How can a small helical protein cover a patch of leucine, isoleucine and alanine while accommodating the charged side chains around it? That is the problem posed by this site on a transglutaminase-like domain-containing protein from Mucorineae. All structures and binding outcomes here come from computation, and none from measurement.

Target, possibly one domain of the protein: MEVIPLQRLYDEAEAEESGSLEDSLVRRLLHWFKNDFFVWVNNAPCDYCSNTQTQSIGLGTPNAEDLKYGAHTIELYQCTTCRQVTRFPRYNDPGKLLETRRGRCGEWANCFALCCRAIGADARIVYDTTDHVWTEVYSEYEQRWIHCDSCEEA

Starting minibinder, 69 residues: DKIFEKLFNELKEKIELYKSGKMSAREFLKEIKKIKKEVVKNFGEKSDYYLEFMFIYILEELLKFQRNQ

Predicted complex (target, then binder):
């Protein structure tokens, strides 16, 4: 499994000289995860020619591997140039997401929460009634849950 | 390093308590934080090396645990 740049993140967190090294580390992890690690996907780029101009053509049928990693929804995208169809499985397994490193708010929140827990942060996944999903991390220093979202860095 | 080996063995014990249901998720995360603080205390500027090794181990163990649920 590829190593997260923890040495850099710890150095940056210590340099902040905040009242909480733990909170600073979570902020550094969040920044790295958003900007360097995870790729937001609206329409999946073509697997065959890399063209980003693809069109949704509905849903595919999950195969055994998709179901193994919790992908019950398979989006299908047709390339506007080569006309090939690319599958975008909506995985629900954070280990698989560490490999694919892409998705939307659900994939993002799932994968980020695992990373947070691995550094000892108390992370939870929050589901909104508007279909938005994010991670919250408890700060003992501030005595509250801190919002960690693909749209925000703090 | 004898000090790190002791701390790493403590980590492994806490992971097993968590996996077996004898320790809550919240208690487990609290224990991880304690061990990390001891690594920082004992190793100073060299702590990042040991913390990274522990992080990878924890990440893989939590993933295995989640997959077996």
């Amino acid at each position: 499994m590829e190593v997260i740049p923890l040495q850099r993140l710890y150095d940056e967190a210590e340099a902040e000289e905040s009242g909480s090294l733990e909170d600073s580390l979570v902020r550094r992890l969040l920044h790295w995860f958003k900007n360097d690690f995870f790729v937001w996907v609206n329409n999946a780029p073509c697997d065959y020619c890399s063209n980003t101009q693809t069109q949704s053509i509905g849903l595919g049928t999950p195969n055994a591997e998709d179901l193994k990693y919790g992908a019950h929804t398979i989006e299908l995208y047709q390339c506007t140039t080569c006309r090939q169809v690319t599958r975008f499985p909506r995985y629900n397994d954070p280990g698989k997401l560490l490999e694919t490193r892409r998705g939307r708010c659900g994939e993002w929140a799932n994968c980020f929460a695992l990373c947070c827990r691995a550094i000892g942060a108390d992370a939870r996944i929050v589901y909104d009634t508007t279909d938005h999903v994010w991670t919250e991390v408890y700060s003992e220093y501030e005595q509250r849950w801190i919002h960690c979202d693909s749209c925000e860095e703090a | 390093d004898k000090i790190f080996e002791k701390l790493f063995n403590e980590l492994k014990e806490k992971i097993e308590l968590y996996k077996s249901g004898k320790m809550s998720a919240r208690e487990f995360l609290k224990e991880i934080k304690k061990i990390k603080k001891e690594v920082v205390k004992n190793f100073g500027e060299k702590s990042d090396y040991y913390l990274e090794f522990m992080f990878i181990y924890i990440l893989e163990e939590l993933l295995k645990f989640q997959r077996n649920q």

Every replacement is made in the binder and compared with the parent sequence, the best design so far.

## Round 1

What is the expected effect of glutamate 52 to aspartate?

Prediction: Likely impaired binding. Glu52, on the binder's third helix, packs against target Val3, while the variant cannot be placed reliably. A shorter side chain may lose that contact in this setting. The parent stays.

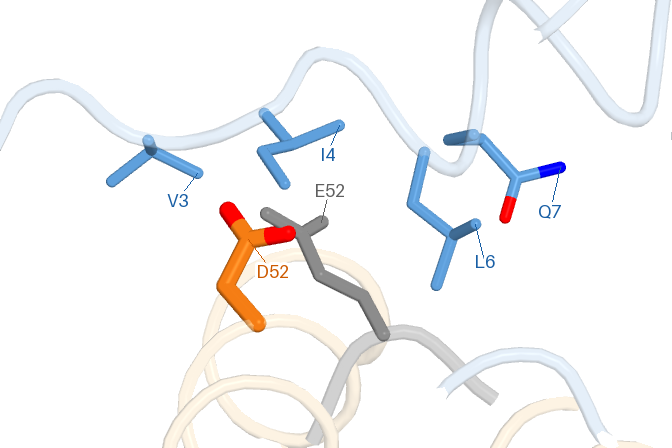
Glutamate 52 to aspartate near target Val3 and Ile4, with the old side chain gray, the new one orange and target residues blue. The close-ups each come from a single predicted structure, whose polar contacts are dashed; only those that persist from model to model count as bonds in the text.

## Round 2

Is binding worse after glutamate 52 to isoleucine with leucine 63 to histidine?

Prediction: Yes, it is worse. No dependable pose emerges. Leu63, also on helix 3, lies against target Pro94 and Gly95, where polar histidine may fit poorly, but either replacement could be responsible.

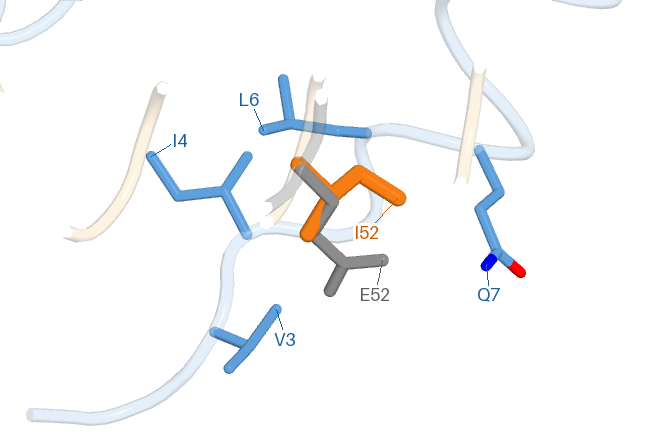
Glutamate 52 to isoleucine, overlaid on the parent pose near target Val3 and Ile4.

## Round 3

Would you call leucine 63 to phenylalanine with glutamine 66 to threonine a gain or a loss?

Prediction: Seemingly a loss. The variant's placement is uncertain. Gln66 only grazes target Pro94 and Asn110. A ring at 63 might crowd Pro94 and Gly95, though threonine could also weaken the helix.

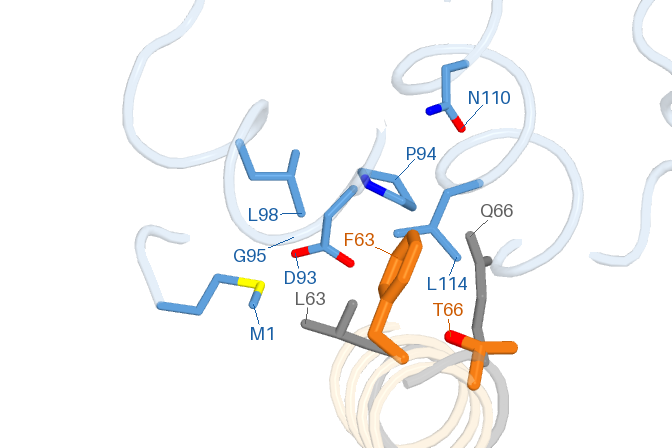
Leucine 63 to phenylalanine and glutamine 66 to threonine, overlaid on the parent pose near target Pro94, Gly95 and Asn110.

## Round 4

Should I prioritize lysine 36 to alanine, serine 47 to alanine and glutamate 52 to leucine together?

Prediction: No, binding falls. Lys36, on helix 2, brushes target Tyr10 and Ile119, Ser47 has no steady partner, and Glu52 meets target Val3. With no trustworthy pose for the variant, the cause remains open.

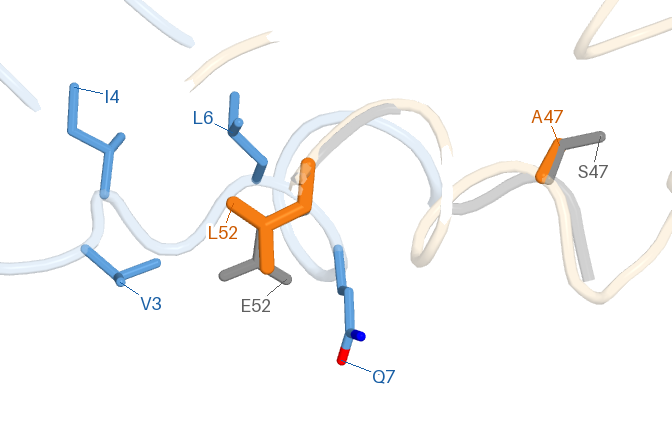
Glutamate 52 to leucine and serine 47 to alanine, overlaid on the parent pose near target Val3 and Gln7.

## Round 5

How should arginine 26 to glutamine affect binding?

Prediction: Likely for the worse. Arg26, on helix 2, makes no lasting target contact, and the variant has no reliable pose. Contacts do not explain this, although positive charge may help near acidic target residues.

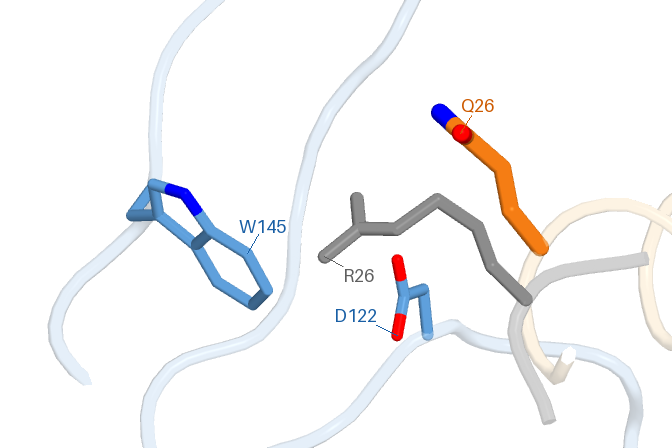
Arginine 26 to glutamine near target Asp122 and Trp145.

## Round 6

Does leucine 59 to phenylalanine make a worse binder?

Prediction: No, a better one. Leu59, on helix 3, contacts target Met1, Leu98, Leu114 and Ala118. Phenylalanine keeps these and adds Pro94 and Cys115, suggesting that the ring fills this hydrophobic hollow more completely. Binder Phe55 also reaches target Cys115, and binder Leu62 and Leu63 reach target Leu114. This becomes the parent sequence.

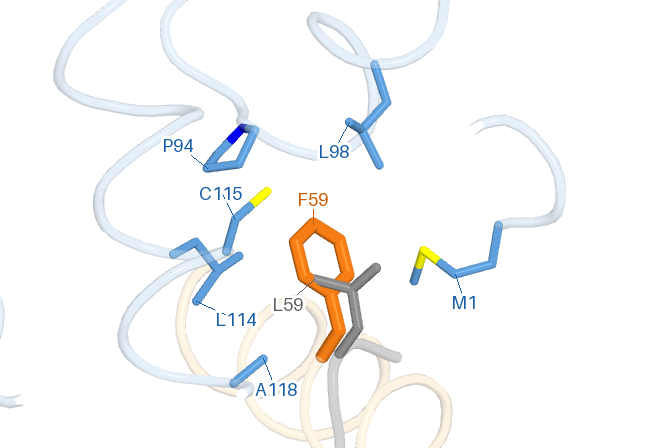
Leucine 59 to phenylalanine among target Pro94, Leu98, Leu114, Cys115 and Ala118.

## Round 7

Is leucine 51 to valine with leucine 62 to tyrosine a gain or a loss?

Prediction: Seemingly a large loss. On helix 3, Leu51 rests on target Tyr10, and Leu62 on target Leu114 and Arg117. The variant finds no convincing pose. Valine may fall short, or tyrosine may be too bulky.

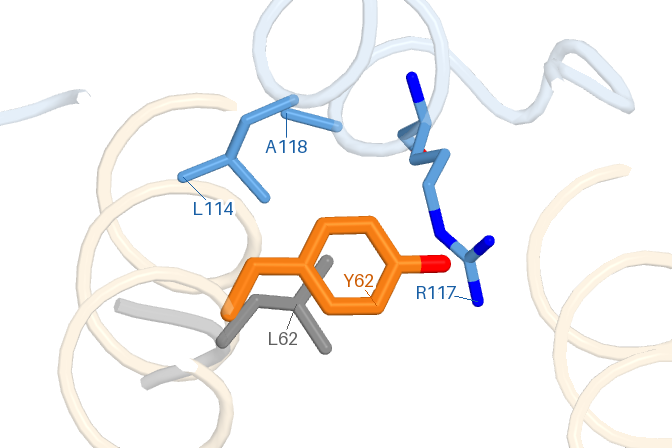
Leucine 62 to tyrosine, overlaid on the parent pose near target Leu114, Arg117 and Ala118.

## Round 8

Is phenylalanine 55 to leucine worth prioritizing?

Prediction: No, binding falls sharply. Phe55 spans target Ile4, Leu6, Cys115, Ala118 and Ile119, and the leucine variant cannot be positioned with confidence. This particular arrangement of the helices seems to depend on the ring's breadth.

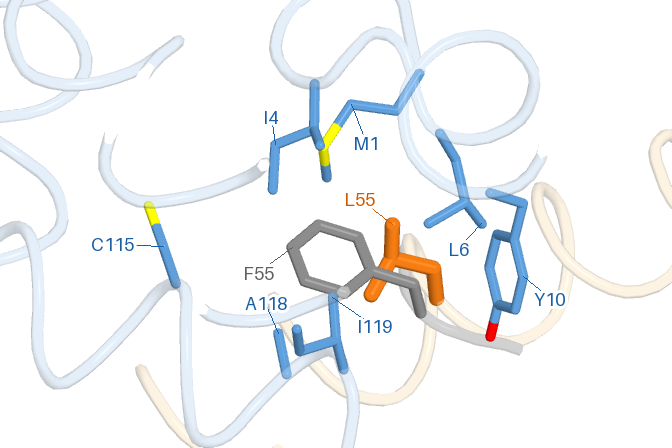
Phenylalanine 55 to leucine among target Ile4, Leu6, Cys115, Ala118 and Ile119.

## Round 9

What outcome is expected from aspartate 48 to proline?

Prediction: Likely comparable binding. Asp48 skims target Gln7, whereas proline packs against Gln7 and Tyr10. Proline is often tolerated near the start of a helix, as here, but the added contact brings no evident benefit. The parent stays.

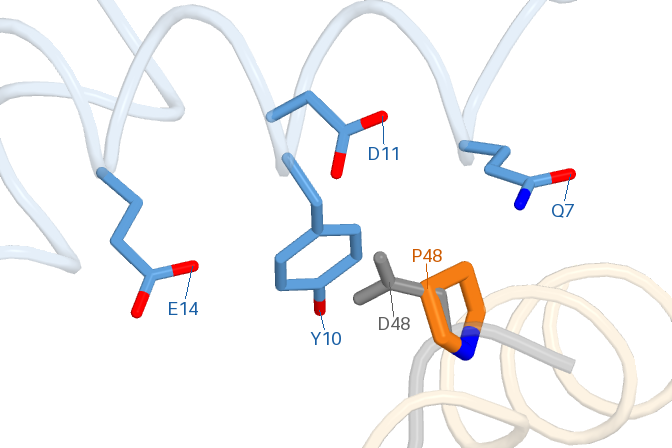
Aspartate 48 to proline near target Gln7 and Tyr10.

## Round 10

Is binding worse after lysine 33 to arginine with lysine 36 to methionine?

Prediction: No, it is far better. Lys33, on helix 2, packs on target Gly120. Arginine retains that contact, hydrogen-bonds to the Gly120 backbone, lies against target Glu22 and forms a salt bridge with target Glu140. Methionine keeps Lys36's contact with target Ile119 without placing a charge beside it. Binder Ile32 also reaches Ile119, and binder Lys37 pairs with Glu22. Either replacement may contribute, and both enter the parent sequence.

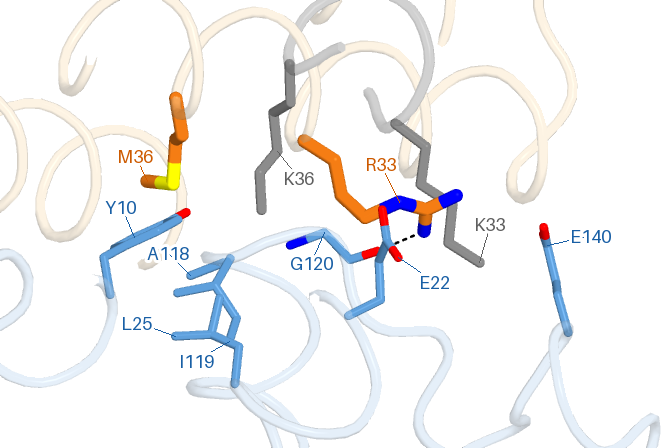
Lysine 33 to arginine and lysine 36 to methionine near target Glu22, Ile119, Gly120 and Glu140.

## Round 11

Would you expect a gain or a loss from leucine 51 to histidine, glutamate 52 to aspartate and phenylalanine 59 to valine?

Prediction: Seemingly a heavy loss. Valine keeps only target Leu98 and Leu114 from the ring's contacts, probably underfilling the hollow. Aspartate loses Glu52's hydrogen bond to the target Val3 backbone, and histidine gives up target Gln7 and Tyr10 while gaining Ile4. Their separate costs are unknown.

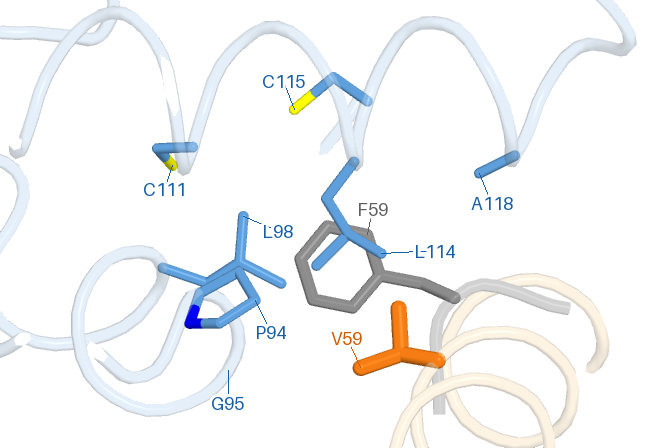
Phenylalanine 59 to valine among target Leu98, Leu114, Cys115 and Ala118.

## Round 12

Should I prioritize isoleucine 32 to leucine, glutamate 52 to aspartate and phenylalanine 55 to isoleucine together?

Prediction: Yes, binding rises. The binder shifts on the target. Ile32 contacts target Ile119 and Gly120, whereas Leu32 contacts Leu6 and Ile119, both within Phe55's former patch. Ile55 packs only on target Val3, which Asp52 merely grazes. Binder Tyr18 gains a hydrogen bond to the target Arg117 backbone, and binder Ala25 and Arg26 reach target Asp122 and Glu140, respectively.

Aspartate 52 and a smaller residue at 55 each fare poorly earlier, so the repacking as a whole may be what helps. All three replacements enter the parent sequence.

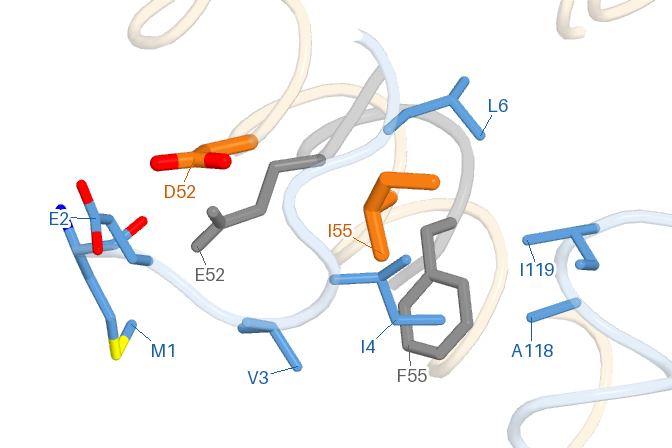
Phenylalanine 55 to isoleucine and glutamate 52 to aspartate near target Val3, Ile4, Leu6 and Ile119.

## Round 13

What should we expect from alanine 25 to valine with phenylalanine 59 to glutamate?

Prediction: Likely severely impaired binding. The pose moves, and valine loses Ala25's contact with target Asp122. Glutamate keeps target Ala118 but loses Ile4, Leu98, Leu114 and Cys115. A carboxylate probably suits this hollow badly, though its effect is not isolated.

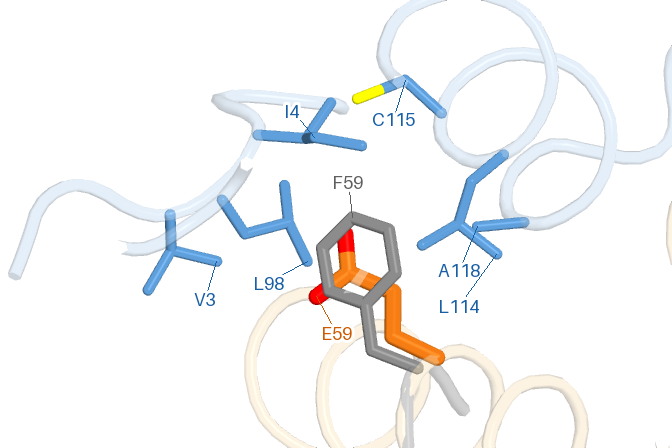
Phenylalanine 59 to glutamate near target Ile4, Leu98, Leu114 and Ala118.

## Round 14

Do arginine 33 to lysine and phenylalanine 59 to leucine make a worse binder?

Prediction: Yes, far worse. In the parent, Arg33 now packs on target Tyr10 and forms a salt bridge with Glu14, whereas lysine only brushes Tyr10. Leu59 loses target Ile4 and Cys115. Both reversals thin the interface, consistent with rounds 6 and 10.

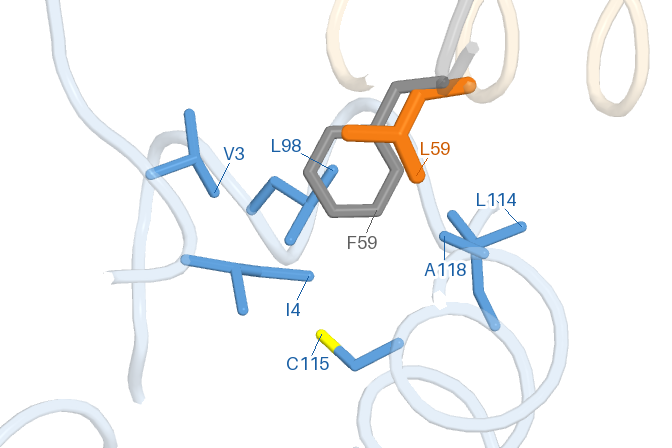
Phenylalanine 59 to leucine near target Ile4, Leu98, Leu114 and Cys115.

## Round 15

Is glutamate 60 to isoleucine a gain or a loss?

Prediction: Seemingly a large loss. Glu60, on helix 3, has no steady target partner, yet the variant lacks a credible pose. Contacts offer no explanation, so the effect may lie within the binder itself.

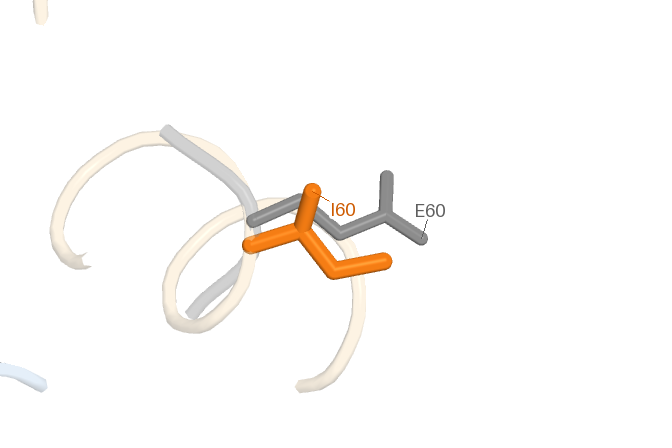
Glutamate 60 to isoleucine, overlaid on the parent pose with no target residue close enough to draw.

## Round 16

Does lysine 30 to arginine deserve priority?

Prediction: Not particularly, as binding is about unchanged. Lys30, on helix 2, just reaches target Glu22, and arginine forms a salt bridge with it. Water may compete for this pairing, leaving little net benefit. The parent stays.

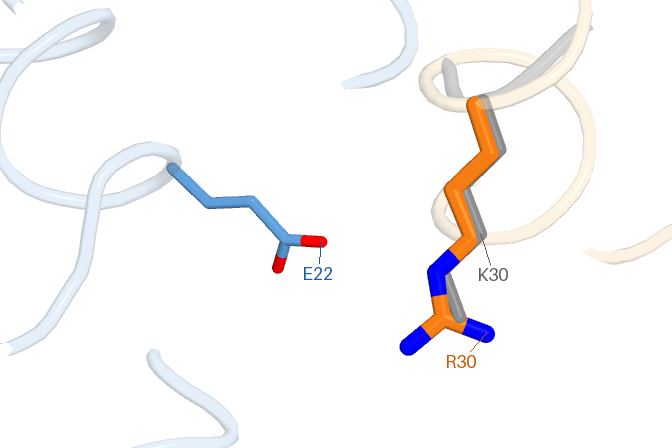
Lysine 30 to arginine beside target Glu22.

## Round 17

What is the expected outcome of arginine 26 to glutamate?

Prediction: Likely greatly impaired binding. Arg26 lies against target Glu140, and the variant has no well-defined placement. Repulsion from Glu140 and nearby Asp122 is plausible. Together with round 5, this suggests a preference for positive charge.

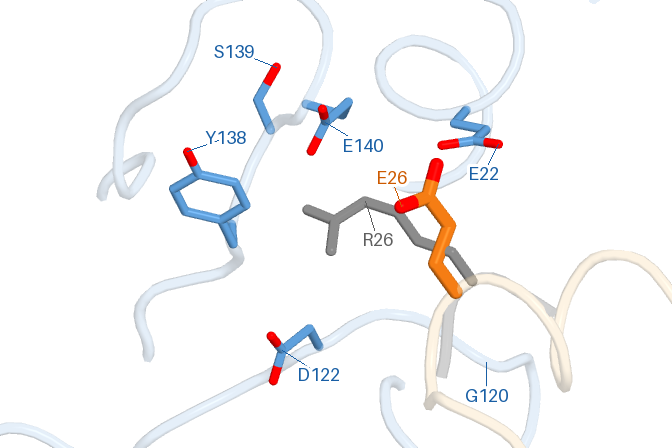
Arginine 26 to glutamate, overlaid on the parent pose near target Glu22, Asp122 and Glu140.

## Round 18

Is binding worse after phenylalanine 28 to histidine?

Prediction: Yes, much worse. Phe28, on helix 2, only skims target Arg117 through Gly120, and histidine makes no steady contact. Binder Tyr18 and Asp48 lose their hydrogen bonds to the target, and binder Leu32 leaves target Leu6. The hydrophobic ring may hold the binder's helices in position.

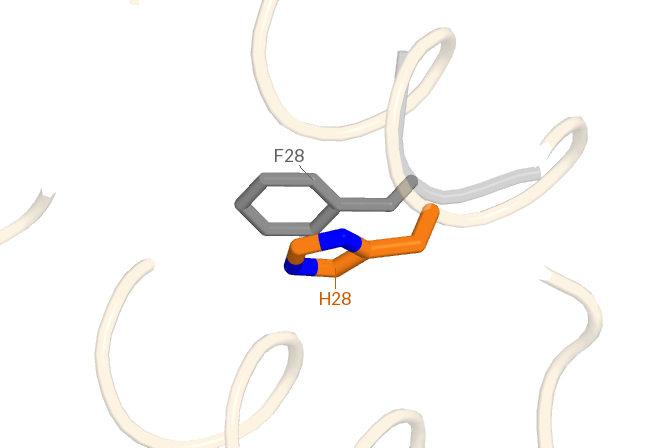
Phenylalanine 28 to histidine, with the parent overlaid on the new pose and no target residue close enough to draw.

## Round 19

Would you judge leucine 51 to arginine with arginine 67 to glycine a gain or a loss?

Prediction: Seemingly a major loss. Leu51 lightly touches target Gln7, and Arg67 forms a salt bridge with target Asp93. The variant's pose is unresolved. Glycine cannot make that bridge, but the new charge at 51 could also matter.

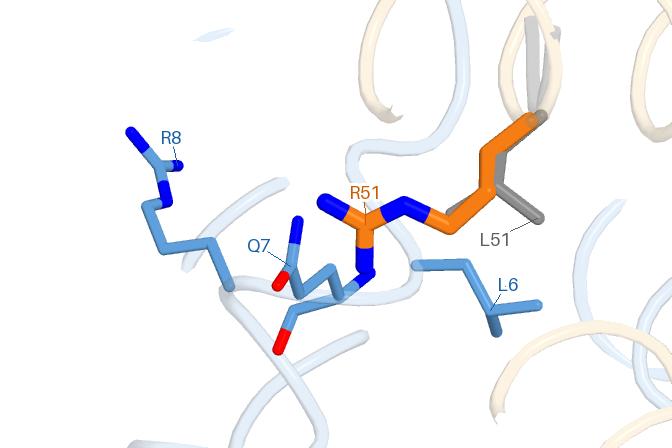
Leucine 51 to arginine, overlaid on the parent pose near target Leu6, Gln7 and Arg8.

## The resulting design

The best design comes from round 12 and carries Leu32, Arg33, Met36, Asp52, Ile55 and Phe59. It is predicted to bind far better than the start, with a confidently modelled interface.

Final sequence: DKIFEKLFNELKEKIELYKSGKMSAREFLKELRKIMKEVVKNFGEKSDYYLDFMIIYIFEELLKFQRNQ

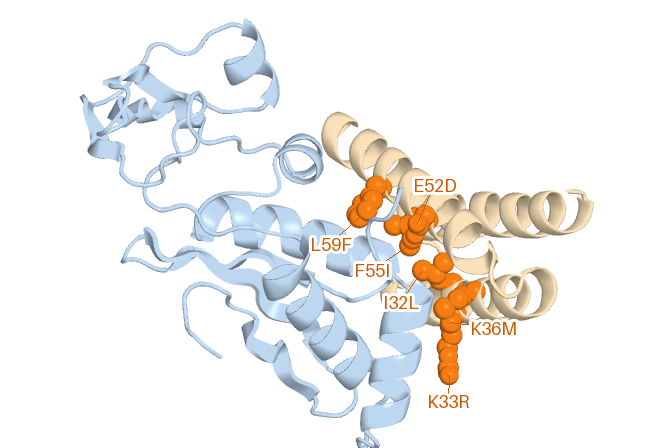
The final complex, with the target pale blue, the binder pale orange and side chains that differ from the start as orange spheres.

## What this target wants

The predictions favor a hydrophobic center, with phenylalanine at binder position 59 filling the hollow around target Leu98, Leu114, Cys115 and Ala118. Binder Ile58, Leu62 and Leu63 extend that surface, while binder Leu32 and Met36 cover target Leu6 and its surroundings. Position 55 depends on context, with isoleucine succeeding alongside Leu32 and Asp52.

At the rim, they favor binder arginines: Arg26 by target Glu140, Arg33 by target Tyr10 and Glu14, and, less certainly, Arg67 by target Asp93. Binder Tyr18 and Gln66 hydrogen-bond to target Arg117, and binder Asp48 to target Gln7.

The predictions argue against smaller or charged residues at 59, removing the positive charge at 26, and casually replacing binder Phe28 or Glu60, which appear to matter despite little or no target contact.